# Nanobody design against a Cytobacillus SCP2 domain-containing protein

Target, an SCP2 domain-containing protein from Cytobacillus: MVSIEELIYHFNQSLRVNDHILMMLKEPIRIRVELEQNLMYLTLDRKRLLIKHTRPLKNYHINIQTTADHFHSLLQGRTSLKKQVDEKHIILKSTFRQLLKLDAIFVLNQK

Starting nanobody, numbered sequentially along the chain: DVQLVESGGGLVQPGGSLRLSCAASESTIKGSYIAWYRQGPGEQRELVAVIALFDYTAYADSVKGRFTISRDNAKNMVYLLMSNLRPEDTAVYYCNRVHGTPWGQGTQVTVSS

Folding the sequences together gives this model.
């Protein structure tokens, strides 16, 4: 199985050259991901791209609850965030604007 | 790919306004990610604005607050409303689907007194 670190690496390689997405990343996004019983703490911003942290952050813009399979599929560009939320495969706590922004980032990074 | 055609360019004085149009003839642009780009004399083509799902928009810093990208799904059109134009906005303007090919001919915008 491909590690989360390898998925993040490939996600970032695509993101680094995507001016459309970089234009949307003017402010850092703090993301908490709950994968059944495991937690991940991520940041996404223009300079450092997607980074996994070993310690919790002080607060989060977005909280995601899902399975490892669904989250890995999202990072691989095999599905969209909005579709997964609508189908209840992902439970998301965020503002609607943050959902649309993050969905656009995942969709644009697919191609 | 969607076949896109730009129009609406012209000569305008500083401080003026223009509305550019981006038309698709054969495929709907509903649900597509569309962007406007521009290329000044001797410059590389640069991204100006993007419109995404549910009309989420983003802009280059150089045009934020002056330009507005919008979509009319009934007419299958995307627009760029340019206000408070400056000489440095002079360029050929192009629209395309994000990562799309081929590029259209563009539409010339010239801002001069």

All structures and binding outcomes described here come from computation, not measurement.

## Step 1: Y59D

Q: What does Y59D, in the binder's CDR2 loop, do?

A: The mutant is expected to be a stronger binder and becomes the baseline, the design to beat. Aspartate keeps tyrosine's backbone hydrogen bond to target K26 and adds a salt bridge to it. Binder K64 also no longer sits close to K26, so better charge matching probably explains the gain.

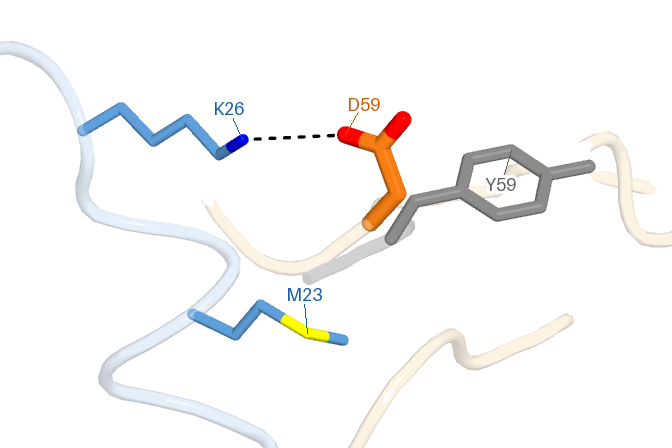
Y59D with target M23 and K26, showing the old side chain in gray, the new one in orange and target residues in blue. Each close-up shows one of several predicted models, with close polar atoms joined by dashes; only those that persist from model to model count as bonds in the text.

## Step 2: V50Y and F54I

Q: How do the CDR2 mutations V50Y and F54I fare together?

A: A much weaker binder is expected. In the baseline, V50 rests against target M23, and F54 against target K82 and L100. The mutant cannot be placed reliably. Crowding at 50 or loss of the ring at 54 could be responsible.

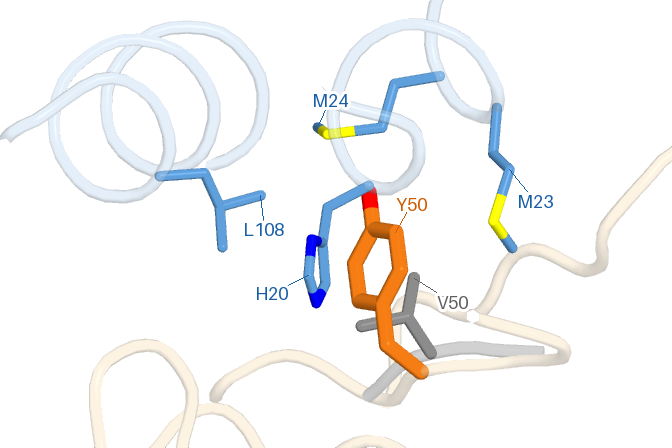
V50Y with target H20, M23, M24 and L108.

## Step 3: Y56T

Q: What follows from Y56T, also in CDR2?

A: This is expected to be a far weaker binder. Y56 lies against target M24, R97, L100 and K101, and with threonine no dependable binding geometry emerges. The shorter side chain probably cannot span that surface.

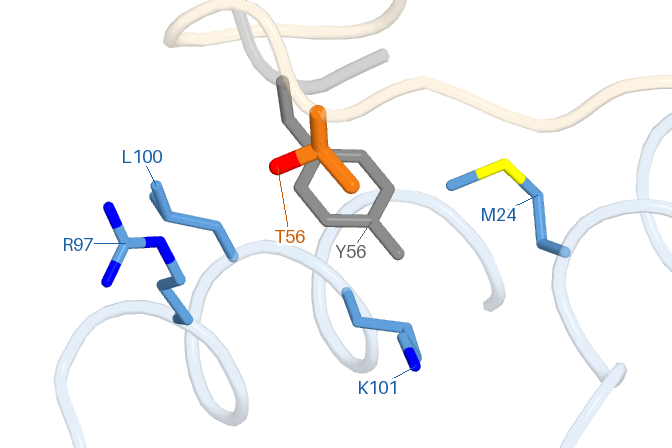
Y56T with target M24, R97, L100 and K101.

## Step 4: F54Y and T57L

Q: What if CDR2 takes both F54Y and T57L?

A: The pair is expected to give a weaker binder, so the baseline stays. Beforehand, F54 contacts target K82 and L100, while T57 only grazes target R97. The mutant's placement is uncertain, and neither mutation can be singled out.

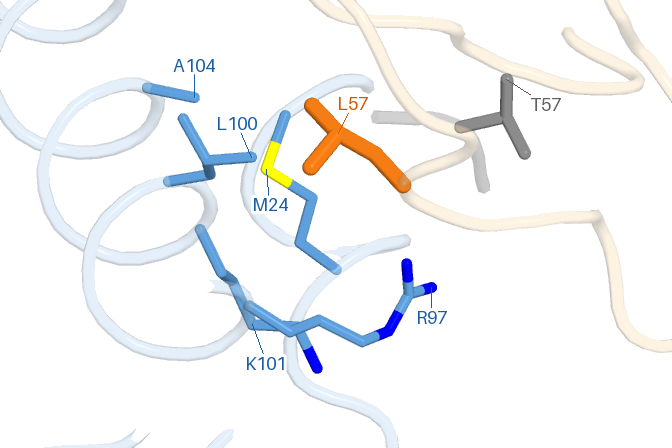
T57L with target M24, R97, L100, K101 and A104.

## Step 5: H99N

Q: How does the design respond to H99N in CDR3?

A: It is expected to be a stronger binder, and N99 is carried forward. Histidine's hydrogen bond to target N18 gives way to a faint contact with target K111. These contacts do not explain the gain.

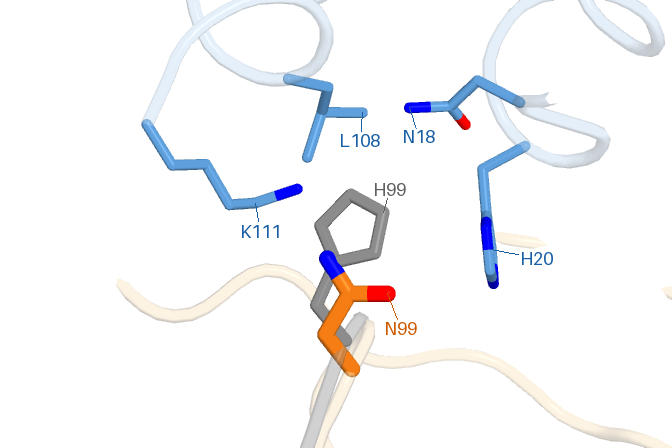
H99N with target N18, H20, L108 and K111.

## Step 6: Y33E and Y56F

Q: What comes of pairing Y33E in CDR1 with Y56F in CDR2?

A: A stronger binder is expected, and both mutations join the baseline. Y33 lies against target A104, V107 and L108, whereas E33 contacts L108 and forms a salt bridge with target K111. F56 keeps tyrosine's partners, suggesting that the hydroxyl is dispensable.

Binder V50, A52 and L53 also gain contacts with target H20, M24 and A104, respectively. The new charge pair plausibly helps, but the credit cannot be divided between the mutations.

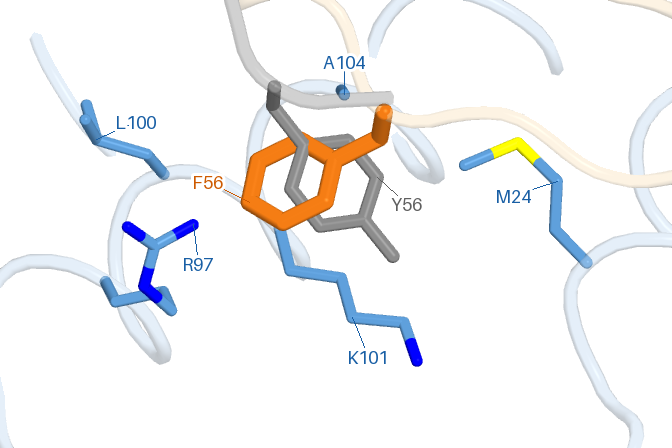
Y56F with target M24, R97, L100, K101 and A104.

## Step 7: A52V and F56T

Q: Where do A52V and F56T, both in CDR2, lead?

A: The result is expected to be a weaker binder. Position 52 trades target M24 for A104 and L108, while T56 only skims much of the patch that phenylalanine covers. Binder L53 loses target A104, and binder F54 loses target D103. Together the mutations appear to loosen the loop's fit.

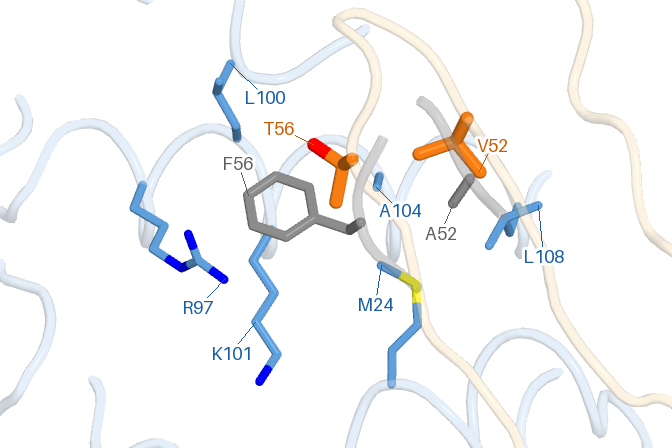
A52V and F56T with target M24, R97, L100, K101, A104 and L108.

## Step 8: D59H

Q: What is the effect of D59H in CDR2?

A: A weaker binder is expected, so D59 stays. Histidine loses the salt bridge and backbone hydrogen bond to target K26 and merely brushes target M23. Binder K64 again sits near the like-charged K26, and binder D61 loses its salt bridge with target R46. An acidic residue seems to suit this positive region.

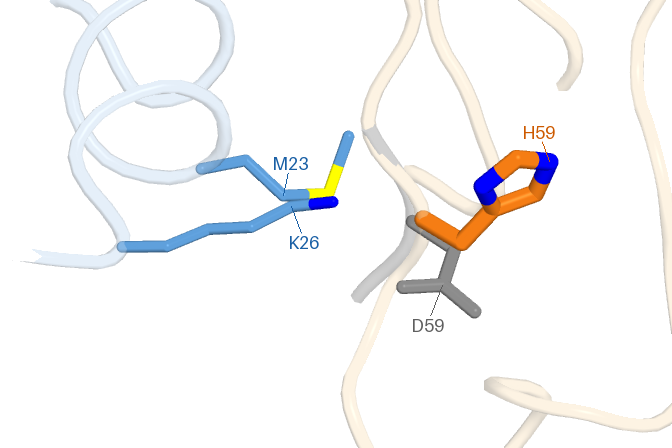
D59H with target M23 and K26.

## Step 9: F56T

Q: How does F56T fare on its own?

A: It is expected to make a much weaker binder. The ring that meets target M24, R97, L100 and K101 is gone, and no reliable complex is predicted. As in step 3, threonine seems too small and polar to replace it.

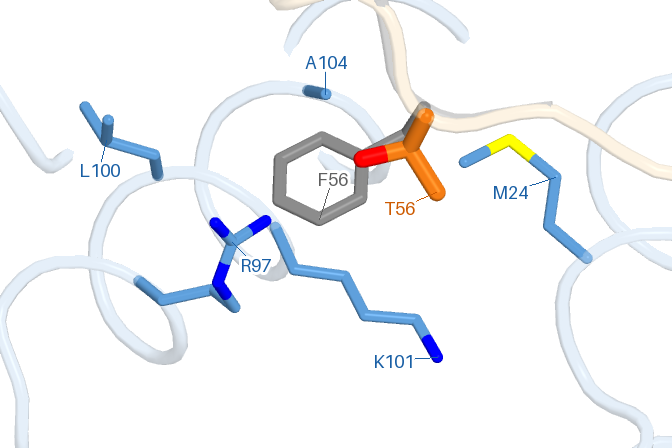
F56T laid onto the earlier design's pose, with target M24, R97, L100, K101 and A104.

## Step 10: E33N

Q: What happens with E33N in CDR1?

A: This variant is expected to be a weaker binder. Asparagine still touches target L108 but, being shorter and neutral, loses the contact and salt bridge with target K111. Because the mutation comes alone, it supports the idea that glutamate's reach and charge matter.

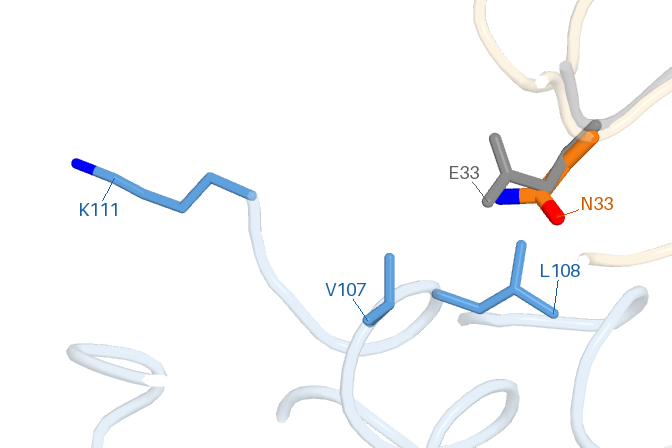
E33N with target V107, L108 and K111.

## Step 11: E33P and A52V

Q: What about E33P in CDR1 together with A52V in CDR2?

A: The expectation is a weaker binder. Proline retains target L108 but cannot pair with target K111, and position 52 moves from target M24 to A104. Binder V50, L53 and F54 lose their respective contacts with target H20, A104 and D103. Either the missing charge or a disturbed CDR2 could contribute.

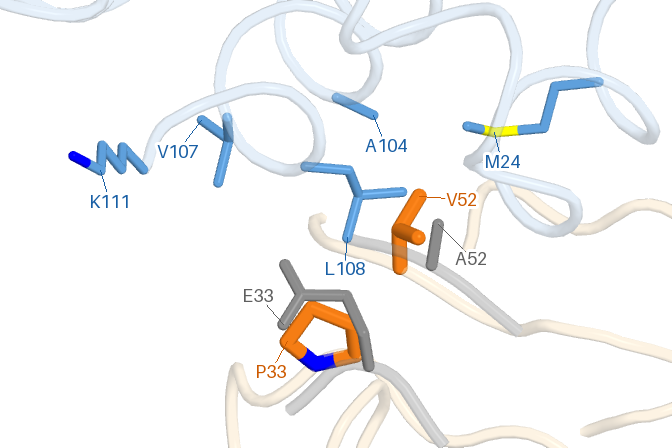
E33P and A52V with target M24, A104, V107, L108 and K111.

## Step 12: A58W

Q: What does A58W do in CDR2?

A: A far weaker binder is expected, leaving the baseline from step 6 in place. Alanine nestles against target M23 and M24, while the tryptophan variant has no trustworthy placement. There is probably too little room for so large a ring.

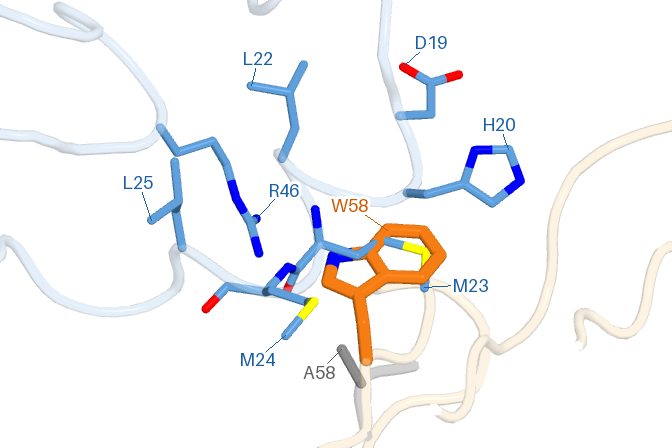
A58W laid onto the earlier design's pose, with target residues including H20, M23, M24 and R46.

## Step 13: F54Y and D59H

Q: How do F54Y and D59H behave together in CDR2?

A: This design is expected to be a stronger binder and becomes the baseline. Y54 keeps phenylalanine's contacts with target L100 and D103 and adds a hydrogen bond to D103. H59 again gives up the bonds to target K26, and binder D61 loses its salt bridge with target R46.

Step 8 tests D59H alone on the same baseline, so the gain points to F54Y, probably through its hydroxyl meeting the target's carboxylate. The setback with F54Y in step 4 may then reflect T57L or the different surrounding sequence.

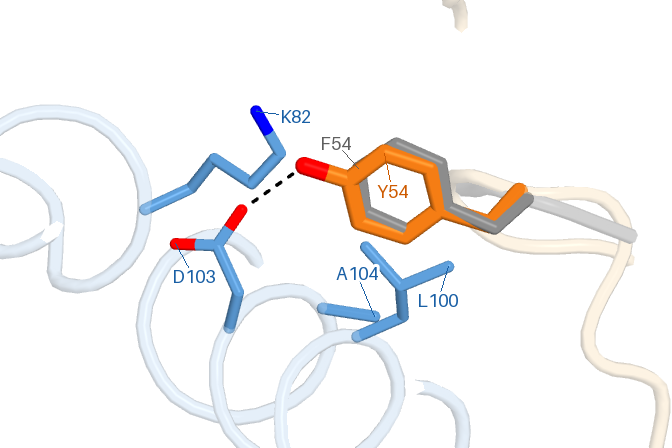
F54Y with target K82, L100, D103 and A104.

## Step 14: D55N and F56T

Q: What results from the neighbouring CDR2 mutations D55N and F56T?

A: They are expected to yield a much weaker binder. D55 has no consistent target partner, whereas F56 covers target M24, R97, L100 and K101. The mutant cannot be positioned with confidence, and earlier steps make the missing ring the likelier cause.

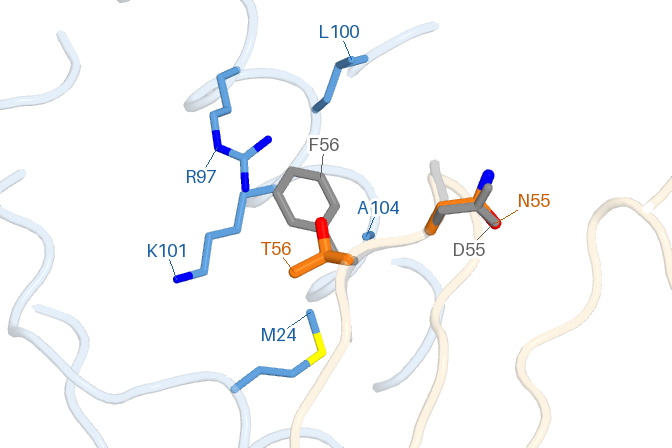
D55N and F56T laid onto the earlier design's pose, with target M24, R97, L100, K101 and A104.

## Step 15: F56T

Q: What does F56T alone do to this baseline?

A: Once more, a far weaker binder is expected. Without the ring against the target patch around M24 and L100, no convincing complex emerges. F56T is therefore enough for a large loss without D55N.

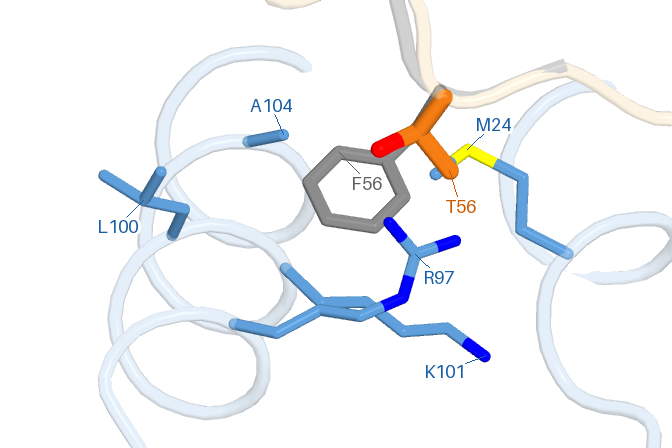
F56T laid onto the earlier design's pose, with target M24, R97, L100, K101 and A104.

## Step 16: E33P and F56T

Q: What if E33P in CDR1 accompanies F56T?

A: The combination is expected to be a weaker binder and is not kept. P33 loses the salt bridge with target K111, and T56 contacts only target K101 and A104. Binder A52 and L53 lose target M24 and A104, respectively.

Binder Y54 gains target K82 but loses its hydrogen bond to D103, while binder H59 gains a backbone hydrogen bond to target K26. These shifts do not clearly explain why the loss is milder than with F56T alone.

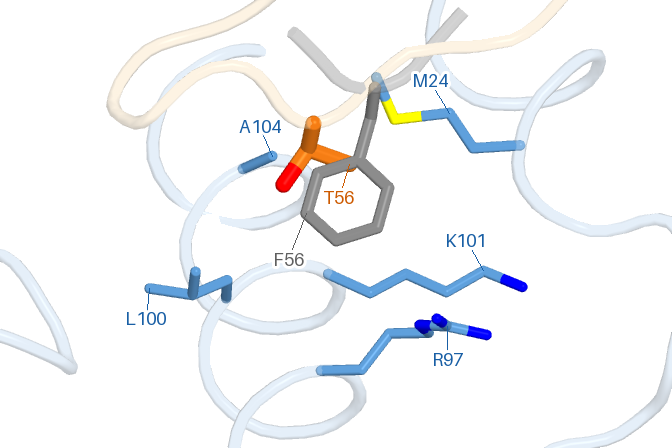
F56T with target M24, R97, L100, K101 and A104.

## The resulting design

The best design is the one from step 13, which is expected to be a much stronger binder than the start and has a confidently predicted interface. It carries Y33E, F54Y, Y56F, Y59H and H99N.

Final sequence: DVQLVESGGGLVQPGGSLRLSCAASESTIKGSEIAWYRQGPGEQRELVAVIALYDFTAHADSVKGRFTISRDNAKNMVYLLMSNLRPEDTAVYYCNRVNGTPWGQGTQVTVSS

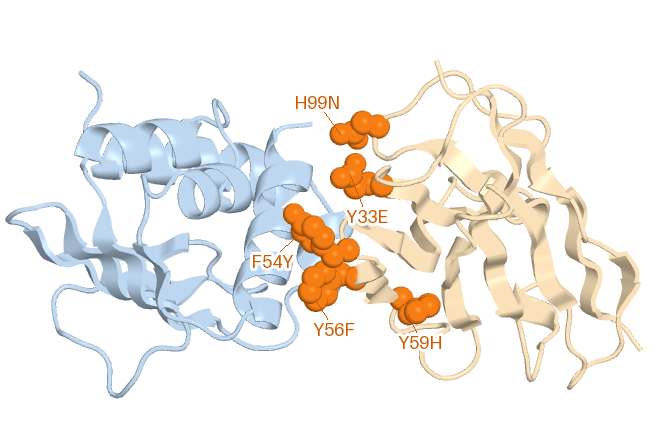
The whole final complex, with the target in pale blue, the binder in pale orange and side chains that differ from the start as orange spheres.

## What this target wants from a binder

The predictions favor an aromatic ring at binder position 56, lying against target M24, R97, L100 and K101. They also favor tyrosine at 54, hydrogen bonded to target D103, and glutamate at 33, paired with target K111. At 59, aspartate facing target K26 beats both tyrosine and histidine in direct comparisons, even though the final design carries histidine and leaves binder K64 near that like charge.

The rest of the modelled interface is largely nonpolar. Binder L47, V50, A52 and A58 cover the target helix bearing H20, M23 and M24, and framework Y37 hydrogen bonds to H20. Binder L53 meets target A104 and V107, while binder V98 bridges target H20 and L108. No alternatives are tested at binder positions 37, 47, 53 or 98. Asparagine is preferred to histidine at 99, for no evident structural reason.

The predictions argue most clearly against threonine at 56, tryptophan at 58 and removing the charge at 33. V50Y, A52V, F54I and T57L also call for caution, though each appears only alongside another mutation.